# Substitutions in a nanobody against a YueH-like protein

The surface that the nanobody covered had three parts: a helical stretch rich in aspartate, a protruding loop lined with small polar residues, and neighbouring strands bearing tyrosines. It belonged to a YueH-like protein from Paenibacillaceae, and the sequence used may be one domain of that protein.

Target sequence: MNVTIIHAEMTQDPEKGYKGSVQFEVEGHKQPYEIILQLTSIRGTTWDYSLHFAKESGSEEQINAVEKAIEEDDDLFDDLIDAAAATLPEDEEA

Starting nanobody: QVQLVETGGGLVQAGGSLRLSCATSGFELSRYIGGWYRQAPGKERELVASILRTGNTLYADSVKGRFTISRDNAKNTISLEMNSLKPDDTAVYYCNIGGGPDEDKNNWGQGTQVTVSS

Structure prediction before any mutation:
Amino acid sequence: MNVTIIHAEMTQDPEKGYKGSVQFEVEGHKQPYEIILQLTSIRGTTWDYSLHFAKESGSEEQINAVEKAIEEDDDLFDDLIDAAAATLPEDEEA
Amino acid sequence: QVQLVETGGGLVQAGGSLRLSCATSGFELSRYIGGWYRQAPGKERELVASILRTGNTLYADSVKGRFTISRDNAKNTISLEMNSLKPDDTAVYYCNIGGGPDEDKNNWGQGTQVTVSS
Repeated sequence: MNVTIIHAEMTQDPEKGYKGSVQFEVEGHKQPYEIILQLTSIRGTTWDYSLHFAKESGSEEQINAVEKAIEEDDDLFDDLIDAAAATLPEDEEA
Repeated sequence: QVQLVETGGGLVQAGGSLRLSCATSGFELSRYIGGWYRQAPGKERELVASILRTGNTLYADSVKGRFTISRDNAKNTISLEMNSLKPDDTAVYYCNIGGGPDEDKNNWGQGTQVTVSS
């Protein structure tokens, strides 16, 4: 599955931990997607996610395939997390 | 077989430093997310620091500027440098390795005690 990042961001909240948003396209798919990522420490290093269309609804078969790829390809999921984390400002505490 | 072994805990005075180390085996460390978590008595386990596959680091607010997570893929270790320690840092510290959305791939060490006296 060939993914192109359109936009990424991540914020830190004292109560929610880290929350990220990545908008991306998949080659051959009708509509772009957005994945919301959240780390709350409940599941260790495992991030929670929700996946939806970024703008207009596309193909349900195609978004189901993206969800399956995320569940089966750890590199894909972790790459989305990294893309969001890379947008954090260089920590001023450095 | 995946194994995680924490070392480096102990008793230290407030303001002191410790270095925790997590020796990993049974997998290729470079493909995974690493992290340090801690749990004080009567409290829930909380994130201390995480290091992502590309080297991006995340920290709890309470430790920013004092703690540094690092990874050495050649030595299969994840380390936590702890400086300016406070009594509130007293806890059992756990190494964690994971990846993807599946909790079944989370692996935890048995923990190492850190005690900071005032």

All structures and effects on binding were computed from models of the interface, and none was measured. Residues are numbered sequentially along each chain, without an antibody numbering scheme.

At the start, the binder's CDR2 loop lay along the target's helical stretch and reached its strands, while CDR3 and the framework flanked the protruding loop. Each mutant was compared with the parent sequence, meaning the best design up to that point.

## p.Gly99Ala + p.Pro101Ala

The verdict on p.Gly99Ala + p.Pro101Ala was a greatly improved binder, by prediction. In CDR3, Gly99 had only grazed the target, whereas alanine's methyl group rested against target Asp74. Ala101 kept proline's contacts with target Tyr49 and Phe77 but gave up Ile70 and Glu71. Elsewhere, binder Arg53 gained a salt bridge to Asp82. The loop may have seated better, though neither substitution could be credited alone. This mutant became the parent sequence.

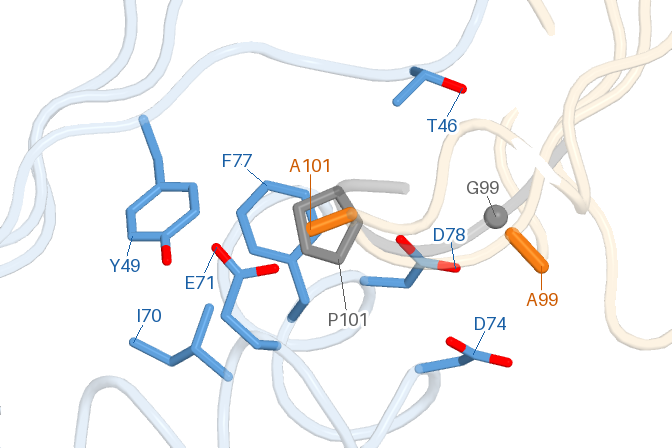
Substitutions p.Gly99Ala + p.Pro101Ala near target Tyr49, Asp74 and Phe77, with old side chains gray, new ones orange and target residues blue. These views use one predicted model apiece and draw its polar contacts as dashes; the description keeps to bonds found in a majority of the models.

## p.Gly100Leu + p.Ala101Val

For mutant p.Gly100Leu + p.Ala101Val, predicted target binding was sharply diminished. The backbone of Gly100 had hydrogen-bonded to target Asp78, with Ala101 against the aromatic rings nearby. With both enlarged, the binder could not be placed reliably. Crowding at the CDR3 tip was a plausible cause.

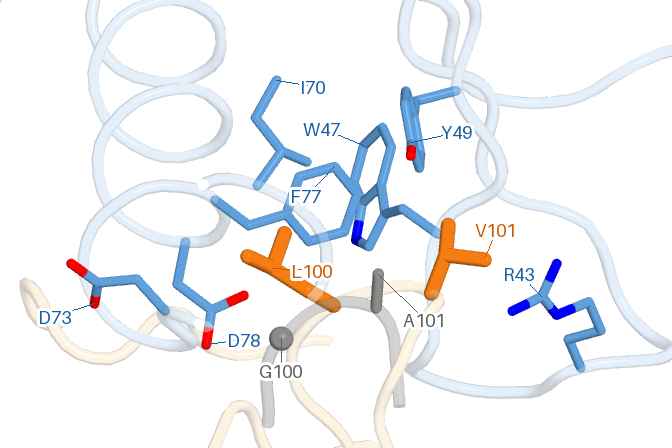
Substitutions p.Gly100Leu + p.Ala101Val laid onto the parent's pose, near target Tyr49, Phe77 and Asp78.

## p.Gly100Val

Next to the parent sequence, p.Gly100Val was predicted to bind far worse. Valine reached target Tyr49 and Phe77, but the backbone bond to Asp78 disappeared, as did binder Arg53's salt bridge to Asp75. Glycine permits backbone angles that other residues resist, and this turn probably needed that freedom or glycine's small size.

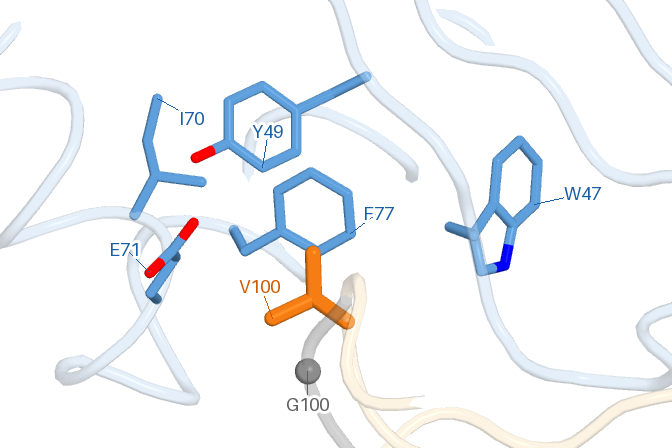
Substitution p.Gly100Val near target Tyr49 and Phe77, with the old binder laid onto the new pose.

## p.Arg31Ala + p.Gly98Leu

The p.Arg31Ala + p.Gly98Leu variant was predicted to be severely impaired. Alanine in CDR1 could not replace arginine's salt bridge to target Asp75. In CDR3, leucine lost Gly98's backbone hydrogen bond to target Thr45 and merely brushed that loop. The binder shifted, and its Ile33 left Thr45 and Asp78. Lost charge, added bulk or both could have been responsible.

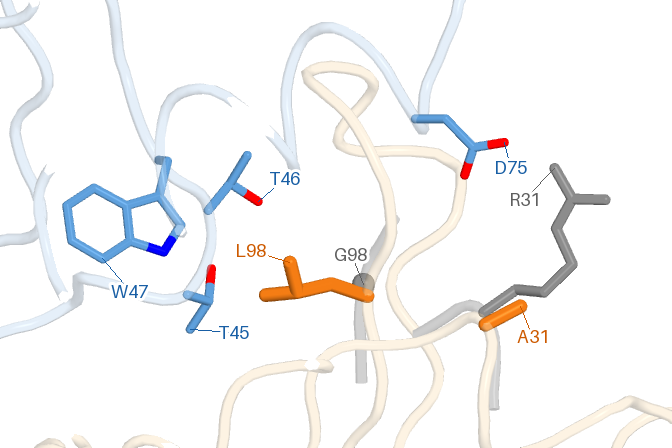
Substitutions p.Arg31Ala + p.Gly98Leu with target Thr45, Trp47 and Asp75.

## p.Leu52Gly

Mutant p.Leu52Gly had diminished target binding in the prediction. Leucine in CDR2 had lain against target Ile81 and Asp82, while glycine made no lasting contact. Neighbouring binder Thr54 also lost its hold on Asp82. The leucine probably both covered a hydrophobic spot and steadied its own loop.

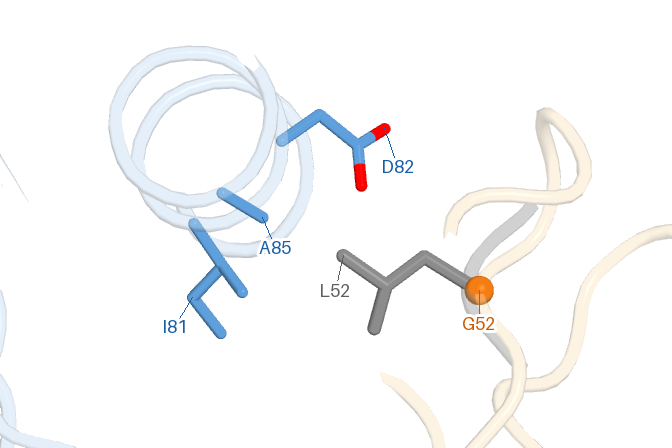
Substitution p.Leu52Gly beside target Ile81, Asp82 and Ala85.

## p.Gly100Glu

Compared with the parent sequence, p.Gly100Glu was expected to bind much more weakly. Where glycine had bonded to target Asp78, glutamate left no dependable pose. Repulsion from the aspartates may have contributed, but uncharged valine had also fared badly, suggesting a more basic constraint of space or backbone shape.

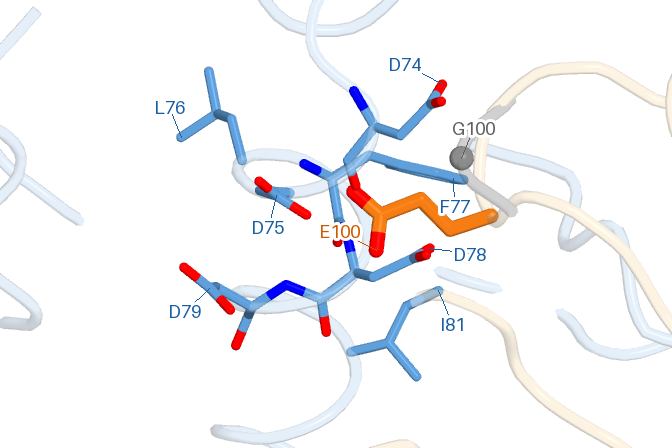
Substitution p.Gly100Glu laid onto the parent's pose, near target Asp74, Asp75 and Asp78.

## p.Asn96Asp + p.Asn106Ser

For p.Asn96Asp + p.Asn106Ser, the computed verdict was a heavily impaired binder. These CDR3 asparagines had gripped the target's loop, Asn96 bonding to the side chain and backbone of Thr45, and Asn106 to Thr46 and the Arg43 backbone. The mutant had no convincing placement. Aspartate lacks the amide's hydrogen-bond donor and serine has less reach, so either might have broken the network.

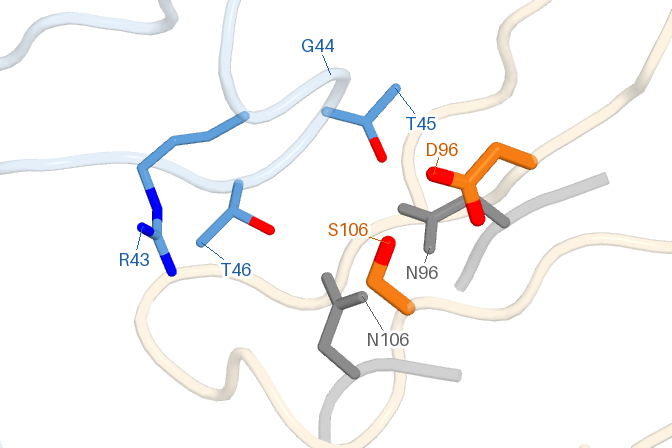
Substitutions p.Asn96Asp + p.Asn106Ser at the target loop from Arg43 to Thr46.

## p.Asn96Phe

In mutant p.Asn96Phe, modelled target binding was reduced. The ring made only glancing contact with target Thr45 and could not supply asparagine's hydrogen bonds. Binder Ile33 also lost contact with Thr45. This single substitution suggested that the amide itself was useful here.

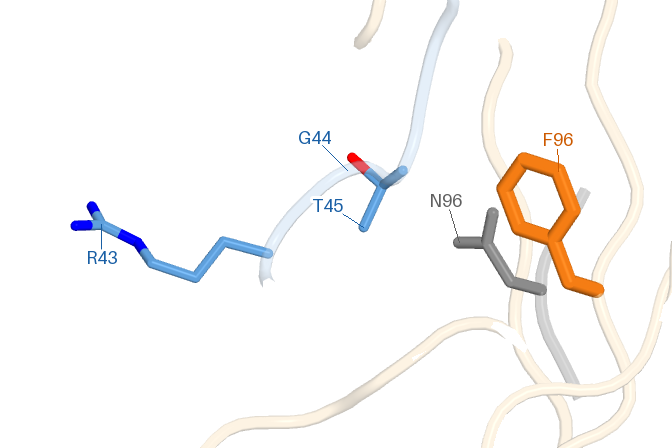
Substitution p.Asn96Phe beside target Arg43, Gly44 and Thr45.

## p.Arg53Gln

Against the parent sequence, p.Arg53Gln was predicted to bind far less well. This CDR2 arginine had formed salt bridges with target Asp75, Asp79 and Asp82. Glutamine is polar but shorter and neutral, and no reliable pose emerged. A positive charge among these aspartates appeared to be an anchor.

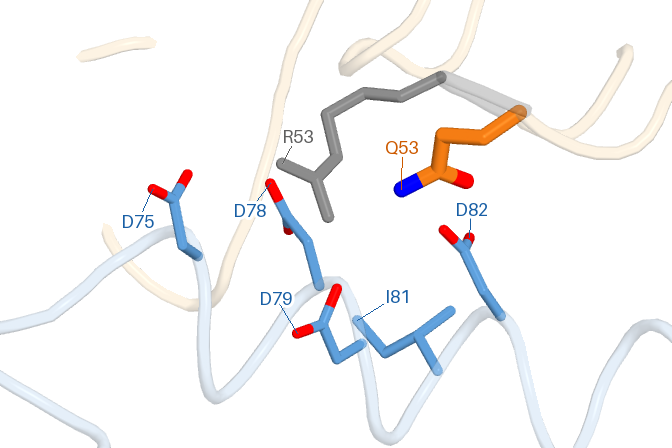
Substitution p.Arg53Gln facing target Asp75, Asp79 and Asp82.

## p.Tyr59His + p.Gly98Gln

The p.Tyr59His + p.Gly98Gln variant was judged an impaired binder in the prediction. Histidine in CDR2 kept tyrosine's backbone bonds to target Gln12 and Tyr18. Gln98 traded the bond to target Thr45 for bonds to Thr46 and Trp47, while binder Ile33 again lost Thr45 and Asp78. The new contacts apparently did not repay the disturbance, although histidine's share was unknown.

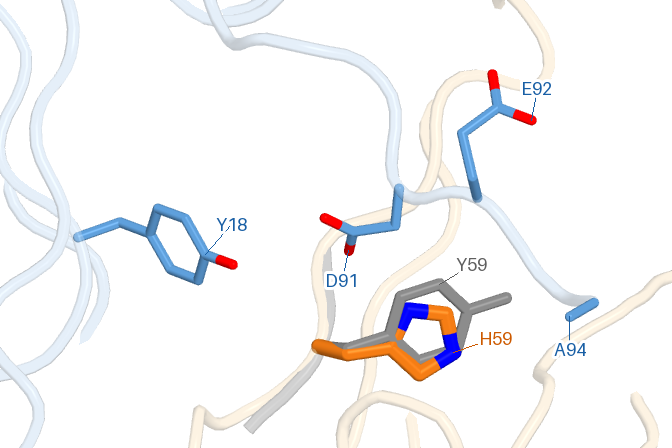
Substitution p.Tyr59His with target Tyr18, Glu92 and Ala94.

## p.Thr54Gly

For mutant p.Thr54Gly, predicted target binding was enhanced. Threonine in CDR2 had touched and hydrogen-bonded to target Asp82, and glycine bonded to it through the backbone. Binder Asn56 gained contacts with Asp82 and Ala85, although Arg53 lost its bridge to Asp82. Removing the side chain may have let the turn settle more comfortably on the helix. This mutant became the parent sequence.

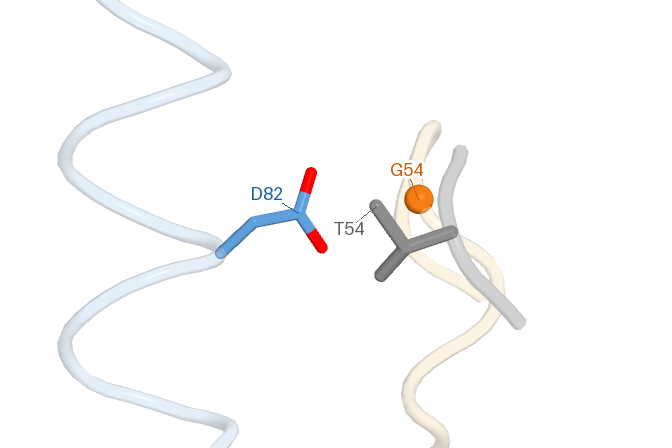
Substitution p.Thr54Gly beside target Asp82.

## p.Gly35Ser + p.Gly98Arg

Next to the new parent sequence, p.Gly35Ser + p.Gly98Arg was predicted to bind far worse. Serine in CDR1 lost glycine's faint contact with target Thr45. Arg98 formed a salt bridge to target Asp78 but surrendered the backbone bond to Thr45. Binder Ile33 lost the same contacts as with leucine or glutamine at position 98. This pattern suggested crowding, though glycine was never replaced there alone.

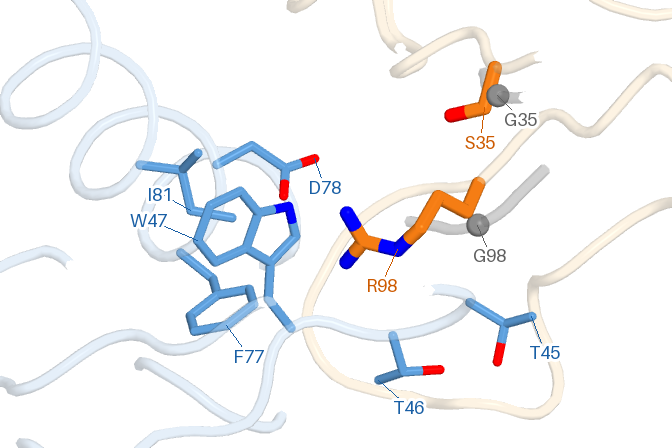
Substitutions p.Gly35Ser + p.Gly98Arg near target Thr45, Trp47 and Asp78.

## p.Arg31Gly + p.Leu58Asn

The predicted verdict on p.Arg31Gly + p.Leu58Asn was severe impairment. Arg31 had paired with target Asp75, and Leu58 in CDR2 had nestled against target Tyr18 and Trp47. Without that charge and hydrophobic cover, the binder's position became uncertain. The two losses could not be separated.

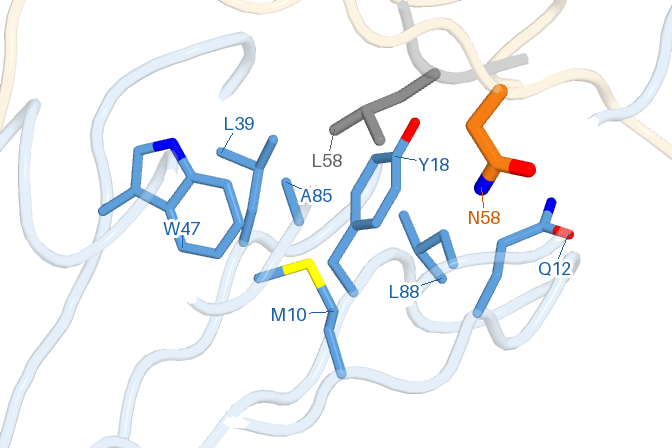
Substitution p.Leu58Asn near target Tyr18, Leu39 and Trp47.

## p.Asn56Lys + p.Glu103Pro

Mutant p.Asn56Lys + p.Glu103Pro showed enhanced target binding in the model. Lysine in CDR2 dropped asparagine's bond to target Asp82, kept contact with Ala85, and extended to Leu88, touching it and bonding to its backbone. Proline in CDR3 gave up glutamate's salt bridge to target Arg43. Longer reach, a stiffer loop or less negative charge facing an acidic target might each have helped. Both substitutions entered the parent sequence.

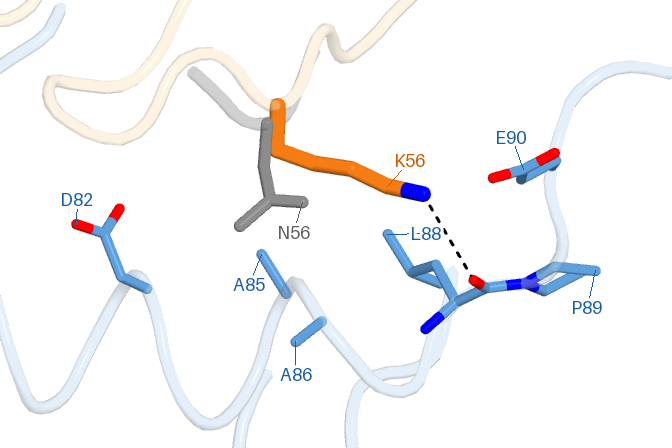
Substitution p.Asn56Lys near target Asp82, Ala85 and Leu88.

## p.Arg31Lys + p.Asn106Val

Relative to this parent sequence, p.Arg31Lys + p.Asn106Val was expected to bind much worse. Lysine retained the positive charge but lost the bridge to target Asp75, only skimming Asp78. Valine could not reproduce asparagine's hydrogen bonds to target Arg43 and Thr46. Arginine's geometry, the amide or both may have mattered.

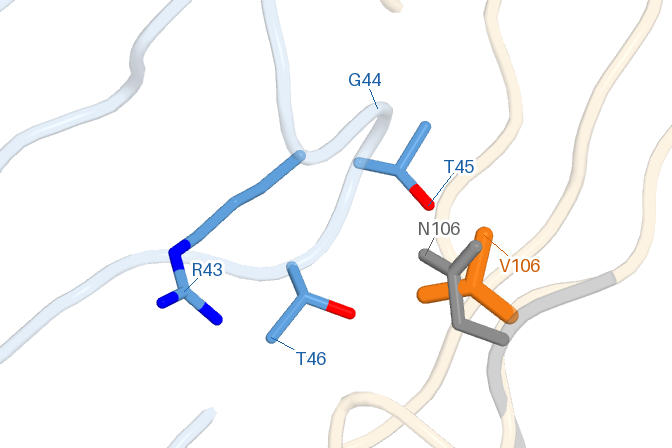
Substitution p.Asn106Val beside target Arg43, Thr45 and Thr46.

## p.Gly34Leu + p.Lys56Leu

The p.Gly34Leu + p.Lys56Leu variant was computed to be a greatly impaired binder. Leu34 in CDR1 made no stable target contact, where glycine had grazed Thr45. Leu56 kept target Ala85 but lost Leu88. Binder Arg31 and Ile33 also let go of Asp75 and Thr45, respectively, hinting that CDR1 had been distorted, though either substitution could have contributed.

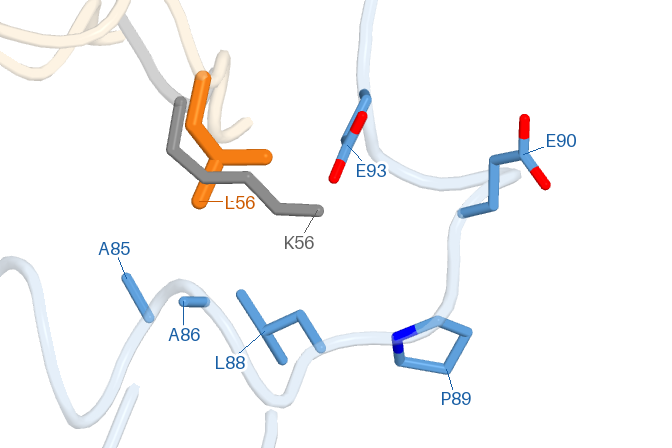
Substitution p.Lys56Leu near target Ala85, Leu88 and Glu90.

## p.Leu52Ile + p.Tyr59Trp

For mutant p.Leu52Ile + p.Tyr59Trp, predicted target binding was diminished. Isoleucine kept leucine's contact with target Ile81 and added Asp82, while tryptophan preserved the backbone bonds to target Gln12 and Tyr18. The contacts did not explain the decline.

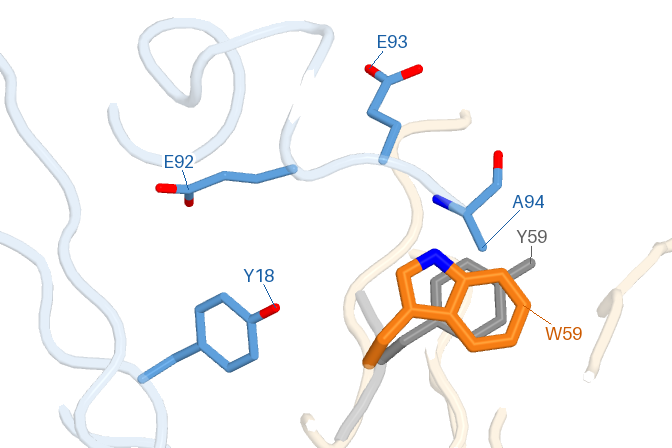
Substitution p.Tyr59Trp with target Tyr18, Glu92 and Glu93.

## The final design and what the target favored

The best design carried p.Thr54Gly + p.Asn56Lys + p.Gly99Ala + p.Pro101Ala + p.Glu103Pro. It was predicted to bind far better than the starting nanobody, with a confidently modelled interface.

Final sequence: QVQLVETGGGLVQAGGSLRLSCATSGFELSRYIGGWYRQAPGKERELVASILRGGKTLYADSVKGRFTISRDNAKNTISLEMNSLKPDDTAVYYCNIGAGADPDKNNWGQGTQVTVSS

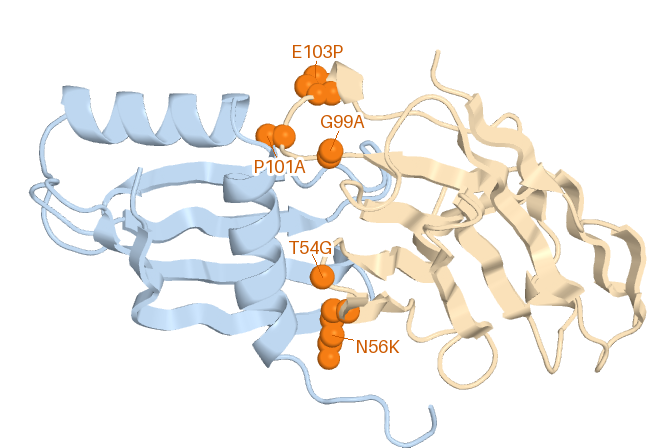
The whole final complex, with the target pale blue, the binder pale orange and side chains that differ from the start as orange spheres.

Along the target's helical stretch, the predictions favored positive side chains facing aspartates. The clearest case was binder Arg53 against Asp75 and Asp79, accompanied by Arg31 at Asp75 and the untested Lys105 at Asp74. Binder Leu52 covered target Ile81, and Leu58 covered Tyr18 and Trp47. Lysine at position 56 reached target Leu88, although its benefit was seen only together with Pro103.

At the target's loop from Arg43 to Thr46, the predictions favored hydrogen-bonding amides, with firmer evidence for binder Asn96 than for Asn106. Close approaches suited small binder residues: glycine at 54 and 100, probably glycine at 98, and the alanine pair at 99 and 101.

The predictions argued against enlarging those glycines, neutralizing Arg53, removing the Leu52 side chain or replacing the amides with hydrophobic groups. Even a new salt bridge or aromatic contact accompanied weaker predicted binding when the backbone hydrogen bonds of CDR3 were lost.